Researcher: The binder, an antibody Fv, covers a helical surface and an adjoining acidic loop on the KEOPS complex Pcc1-like subunit from Haloarcula vallismortis.

Target sequence: MTAPHQTHLTAEYDSTDQARAIERSIRPEIDDIEGDRTTARLCRNGQHVELTVKATDLVALRAGINTWLTLRGVAEDSFAGLQ

Starting design: VH: EVQLQQSGPELVQPGASVKISCKTSGYILFYYITHWVKQSHGKSLEWIGGIRIFDGRKSYKQSFKDKATLTVDKSSSTAYMELNSLTSEDSAVYYCATINHGYWGQGTLVTVSA VL: DILLTQSPAILSVSPGERVSFSCRASQSIDDDLHWFQQRINGSPRLLIEYADDLKSGIPSRFSGSGSGTDFTLTINSVESEDIADYYCQQSLKGKITFGSGTKLEIK

Predicted structure:
Amino acid sequence: MTAPHQTHLTAEYDSTDQARAIERSIRPEIDDIEGDRTTARLCRNGQHVELTVKATDLVALRAGINTWLTLRGVAEDSFAGLQ
Amino acid sequence: EVQLQQSGPELVQPGASVKISCKTSGYILFYYITHWVKQSHGKSLEWIGGIRIFDGRKSYKQSFKDKATLTVDKSSSTAYMELNSLTSEDSAVYYCATINHGYWGQGTLVTVSA
Amino acid sequence: DILLTQSPAILSVSPGERVSFSCRASQSIDDDLHWFQQRINGSPRLLIEYADDLKSGIPSRFSGSGSGTDFTLTINSVESEDIADYYCQQSLKGKITFGSGTKLEIK
């Protein structure tokens, strides 16, 4: 895939335990769905959850960013519900 | 309340099709992939595929690509799986689930009569 | 495809005993290994996520360990309500595989 468009997104959480829980909640929901014009790499570094999105065009890149923001919000809400 | 509620049991003839529904309650399920899993009597669980209600994105296990069709109705937060060309080997309980988040439907028994 | 091999097929123990379930992956899956309980006529119930994280609401007698290819589910003191089938599951790169299961019996 030729992917001339990319972005790097990060979120910082209050603890490494929270960041780990958030990352683990998002990971199964962001990877490997057929038909993607995007690829994403999710990782955690301490209290930071990081996403790199690469896309074939700007429409796909924007869709990938919006998916990430949505999934992050859902994960954060799910974490709060467990507290 | 977070819940997946499946349609009731089906008794069908060989060669027919069946469509199973999985209604999701609770806003988080709209954004999580709804997976479909087959369990034949006395056997392990077998992943069929998954679909996200939010954007309709889907994937299939290769062996089920010609057997199963996954669709969604966003307005009712419902996922569907249609099984075609049924044989006795398709007789099983079918679950919808957010597997890695621990929410499972109650299962739908499909029986393909001999 | 990643295969998950569970052993043994049947575990038969007395109440109060410690029991361990084995799951072996055909290739490294890091910590992407999860454990489910399924009671007769019930839906699978998630017990452990990511090898060792006990799910909220699951009794503390359950624990998980391992990484890479060898994983273990342990019940420290078996209770009668633990009679069930136990499955391991992985979802590395969005591809989901279940093990063949281990049946727990109380003698």

Modeller: All structures and binding effects here are computed, not measured. Numbering runs sequentially along each chain. HC and LC mark the binder's heavy and light chains, and unprefixed residues are the target's. Each variant is compared with the reference, the best design so far.

Researcher: Will HC R52S let the binder engage the target more strongly?

Modeller: No, less strongly, by prediction. In CDR-H2, HC R52 hydrogen-bonds to the backbone of E29. Serine, probably too short, makes no lasting contact, and new packing of HC F54 against T67 does not compensate.

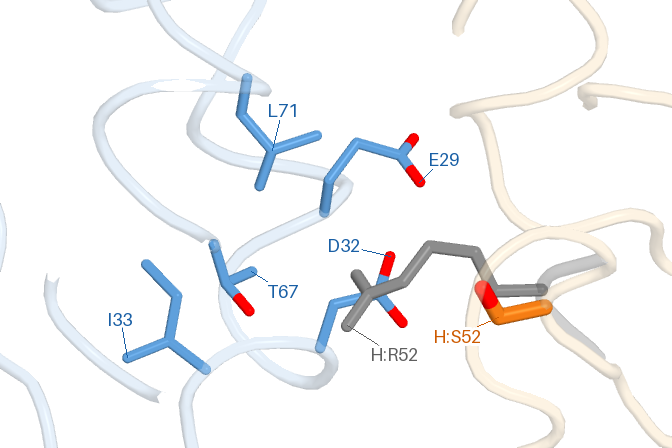
HC R52S near E29 and T67, with the old side chain gray, the new one orange and target residues blue. Here and below, any dashes link polar atoms that lie close in one sampled model; the text follows the consensus of the predictions, so the two can differ.

Researcher: How does LC Y50R look for binding?

Modeller: Poor; predicted binding deteriorates. The CDR-L2 tyrosine lies against R24 and hydrogen-bonds to its backbone. Arginine keeps the packing and pairs with E23, but loses that bond and brings positive charge near R24 and R27, where repulsion is likely.

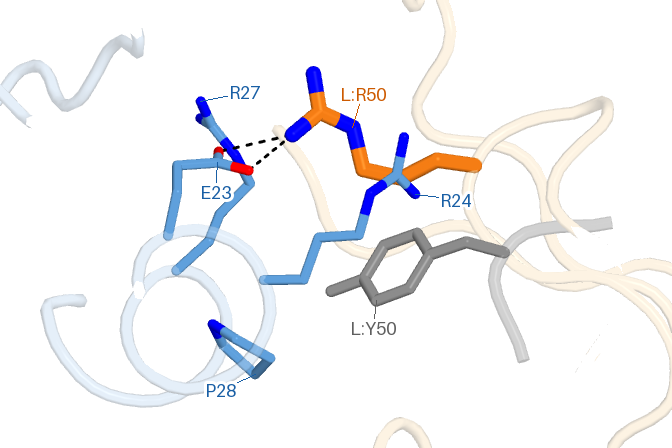
LC Y50R with E23, R24 and R27.

Researcher: Should HC R52Y be considered a gain-of-binding variant?

Modeller: No, it is predicted to lose binding heavily. The model cannot place this binder reliably, so new contacts are unknown. A rigid ring may be unable to mimic arginine's bond to E29.

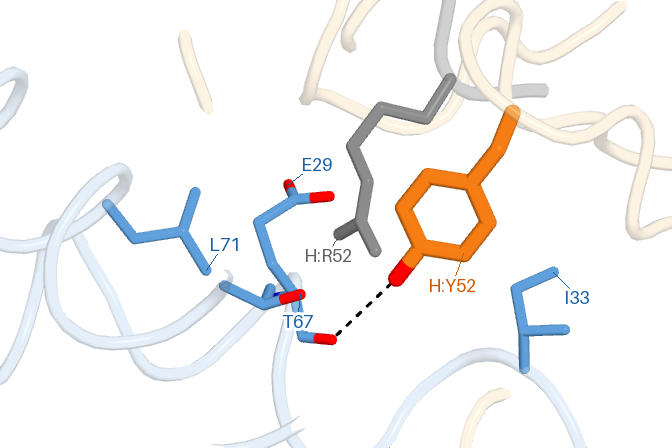
HC R52Y with E29, T67 and L71.

Researcher: Will HC I33P strengthen engagement?

Modeller: No, the predicted hold is far weaker, with no dependable placement. In CDR-H1, HC I33 touches the target's E29 and I33, and its backbone hydrogen-bonds to E29. Proline lacks an amide hydrogen and constrains the loop, either of which could break that bond.

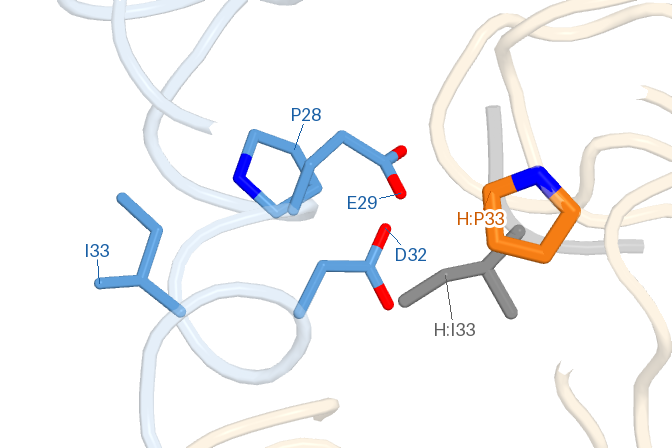
HC I33P with the target's E29 and I33.

Researcher: How does HC K58I look?

Modeller: Promising: predicted binding improves, and this becomes the reference. The CDR-H2 lysine only grazes I33 and E34, and isoleucine makes no persistent contact. The benefit may be indirect, since HC R52 gains a salt bridge to E29.

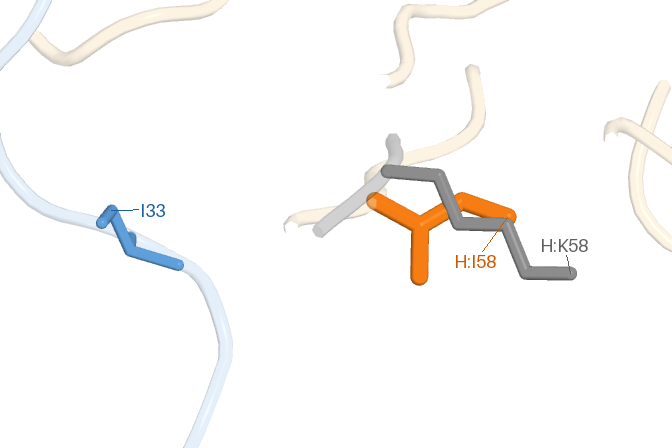
HC K58I near the target's I33.

Researcher: Is LC K95R a gain-of-binding variant?

Modeller: No, predicted binding is neutral. Neither side chain at this CDR-L3 position keeps hold of the target. Contacts appear elsewhere, including HC R57 with D36 and HC Y27 with V74, without a net benefit.

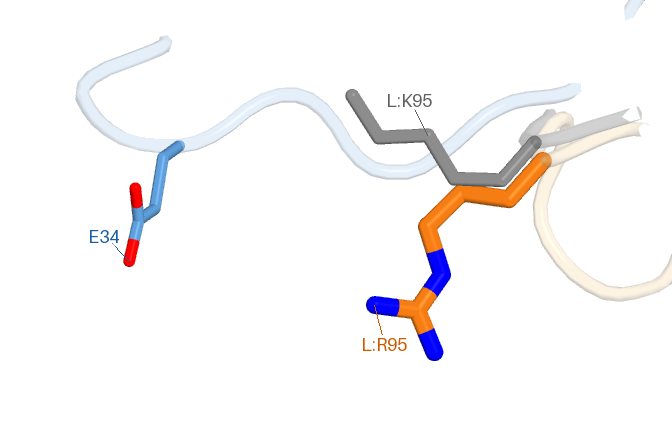
LC K95R near E34.

Researcher: Will HC R52N make the binder engage more strongly?

Modeller: No, far less strongly in the prediction, and its position becomes uncertain. The reference arginine holds E29 by both a backbone hydrogen bond and a salt bridge. Asparagine is polar but presumably lacks the necessary reach and charge.

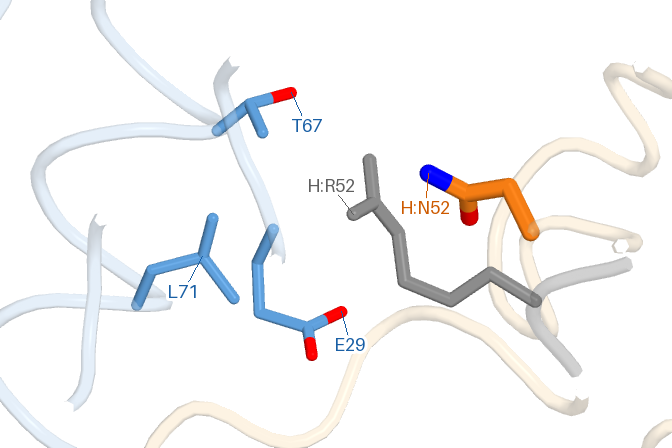
HC R52N laid onto the earlier design's pose, with E29, T67 and L71.

Researcher: What is the outlook for HC Y31A?

Modeller: Poor; computed binding falls. This CDR-H1 tyrosine covers T70 and V74, whereas alanine reaches only V74. The bridge from HC R52 to E29 also disappears, so the ring may help seat neighbouring contacts.

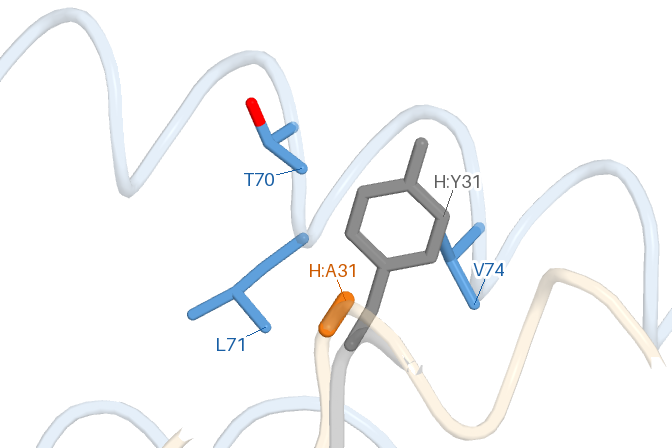
HC Y31A with T70, L71 and V74.

Researcher: Should LC D52I count as a gain?

Modeller: No, it loses predicted binding. In the reference, this CDR-L2 aspartate forms a salt bridge with R20, which isoleucine merely brushes. LC D53 picks up a bridge to R20, apparently an incomplete replacement.

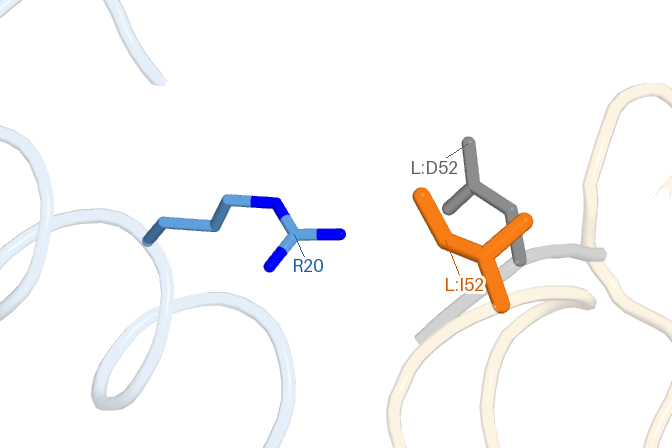
LC D52I with R20.

Researcher: Will HC H101N tighten the binder's hold?

Modeller: No, it is expected to be much weaker. The CDR-H3 histidine rests on S25 and hydrogen-bonds to E29; asparagine sustains neither contact. HC Y27 also loses D77 and HC I28 loses V74, suggesting that the histidine helps position CDR-H1.

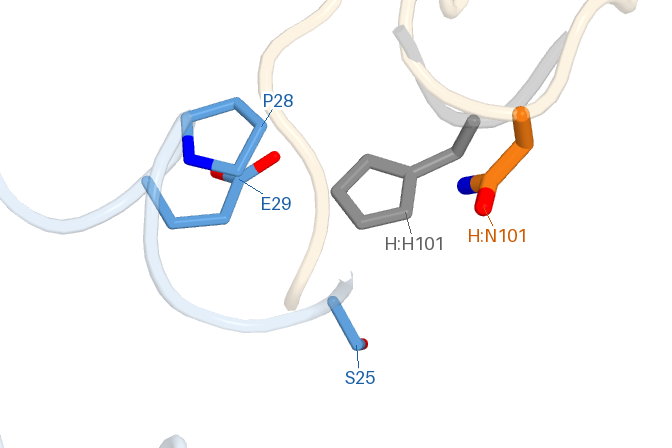
HC H101N with S25, P28 and E29.

Researcher: How does HC Y32D look for binding?

Modeller: Very poor; predicted binding drops sharply, and no trustworthy arrangement emerges. This CDR-H1 tyrosine hydrogen-bonds to S25 and packs against E29 and V74. Aspartate probably cannot fill the ring's space.

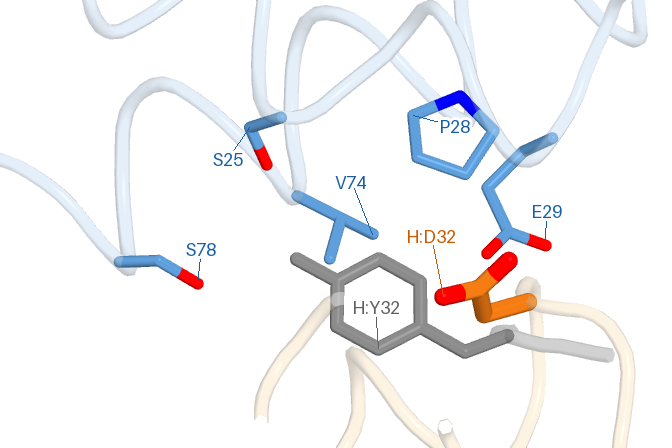
HC Y32D laid onto the earlier design's pose, with S25, E29 and V74.

Researcher: Is LC K95Q a gain-of-binding variant?

Modeller: No, binding is computed to be neutral. Glutamine, like lysine, makes no lasting contact, though HC R57 again pairs with D36. Charge here seems to matter little.

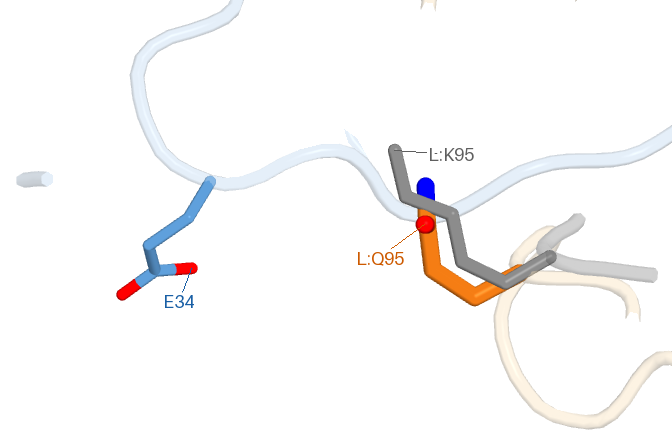
LC K95Q near E34.

Researcher: Will LC K93Y let the binder engage more strongly?

Modeller: No, about as strongly, by prediction. This CDR-L3 lysine skims the target's D31 and D32; tyrosine skims those and R41. New salt bridges from HC R57 to D36 and LC D31 to R27 bring no clear advantage.

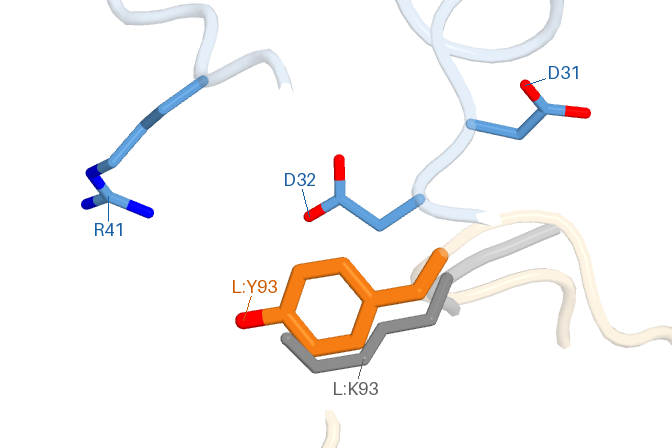
LC K93Y with the target's D31, D32 and R41.

Researcher: How does HC R52L look?

Modeller: Very poor; predicted binding deteriorates greatly, with no settled placement. Leucine's side chain can form neither of arginine's bonds to E29. Every replacement so far falls short, suggesting that length and positive charge matter together.

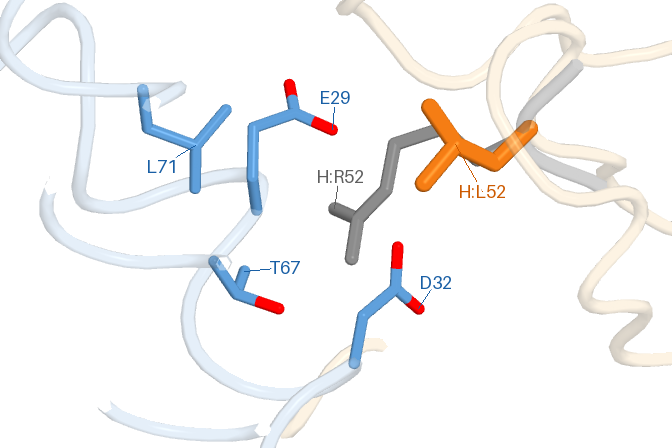
HC R52L with E29, T67 and L71.

Researcher: Should LC K93R be considered a gain?

Modeller: No, predicted binding is neutral. Faint contacts with D31 and D32 give way to faint ones with D31 and E34. Nearby acids apparently offer little without close pairing.

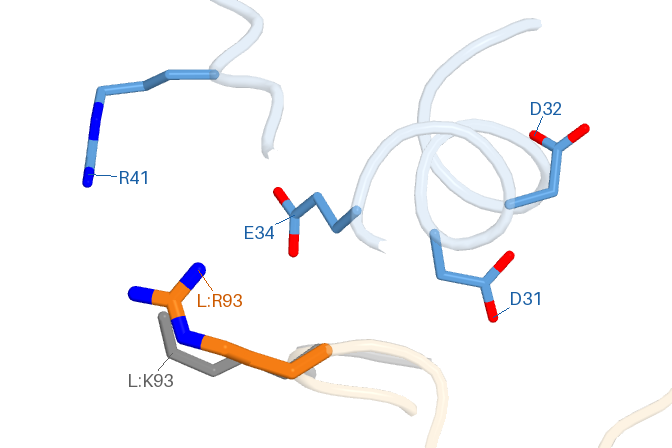
LC K93R with the target's D31, D32 and E34.

Researcher: Will HC Y32N strengthen engagement?

Modeller: No, it is modelled as far weaker, and the binder's location is unclear. Asparagine is neutral yet fares like aspartate, so losing the tyrosine's fit among S25, E29 and V74 is a likelier cause than charge alone.

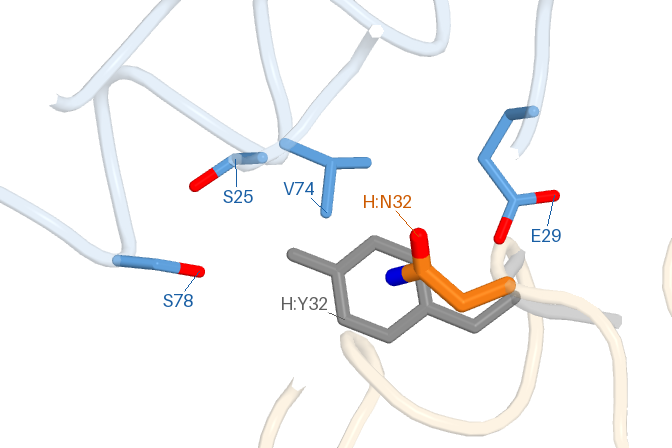
HC Y32N with S25, E29 and V74.

Researcher: How does HC I33K look for binding?

Modeller: Promising: predicted binding improves, making this the reference. Lysine keeps isoleucine's backbone bond and packing with E29, and adds a salt bridge to the target's D31, plausibly the source of the gain. Nearby, HC Y32 trades its bond to S25 for packing and a backbone bond with L71, HC Y27 gains V74, and HC H101 loses its bond to E29.

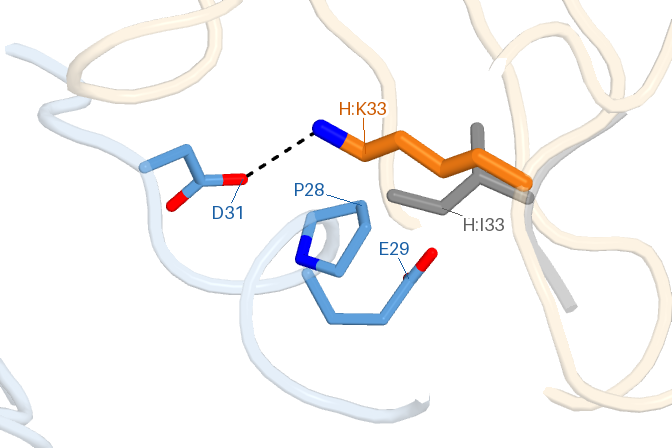
HC I33K with the target's P28, E29 and D31.

Researcher: Which design is best overall?

Modeller: The one carrying HC I33K/K58I. It is predicted to bind far better than the start, with a confidently modelled interface.

Final design: VH: EVQLQQSGPELVQPGASVKISCKTSGYILFYYKTHWVKQSHGKSLEWIGGIRIFDGRISYKQSFKDKATLTVDKSSSTAYMELNSLTSEDSAVYYCATINHGYWGQGTLVTVSA VL: DILLTQSPAILSVSPGERVSFSCRASQSIDDDLHWFQQRINGSPRLLIEYADDLKSGIPSRFSGSGSGTDFTLTINSVESEDIADYYCQQSLKGKITFGSGTKLEIK

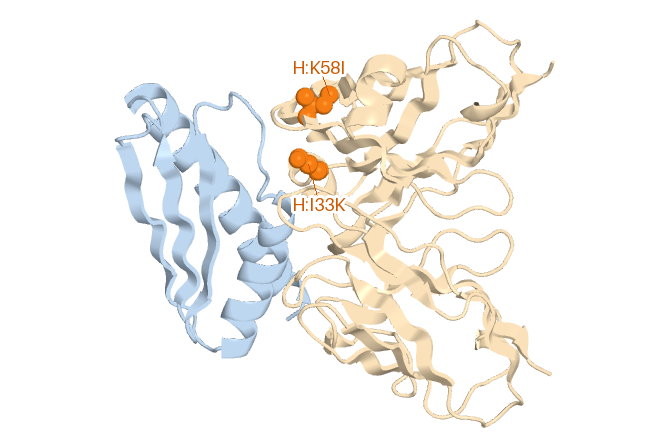
The whole final complex, target pale blue and binder pale orange, with side chains that differ from the start as orange spheres.

Researcher: What does this target want from a binder?

Modeller: The predictions favor long, positive side chains that reach its acids: HC R52 at E29 and HC K33 at D31, with the latter's backbone free to bond to E29. They favor rings along the helices: HC Y31 over T70 and V74, HC Y32 among E29, L71 and V74, and HC H101 on S25. The basic patch suits neutral LC Y50 against R24 and acidic LC D52, which pairs with R20 in an earlier reference. Isoleucine is preferred to lysine at HC 58, probably indirectly, while LC 93 and LC 95 tolerate the substitutions tried without improving.

The predictions argue against replacing HC R52, shrinking those rings, putting proline at HC 33, making LC 52 hydrophobic, or adding positive charge beside R24 and R27.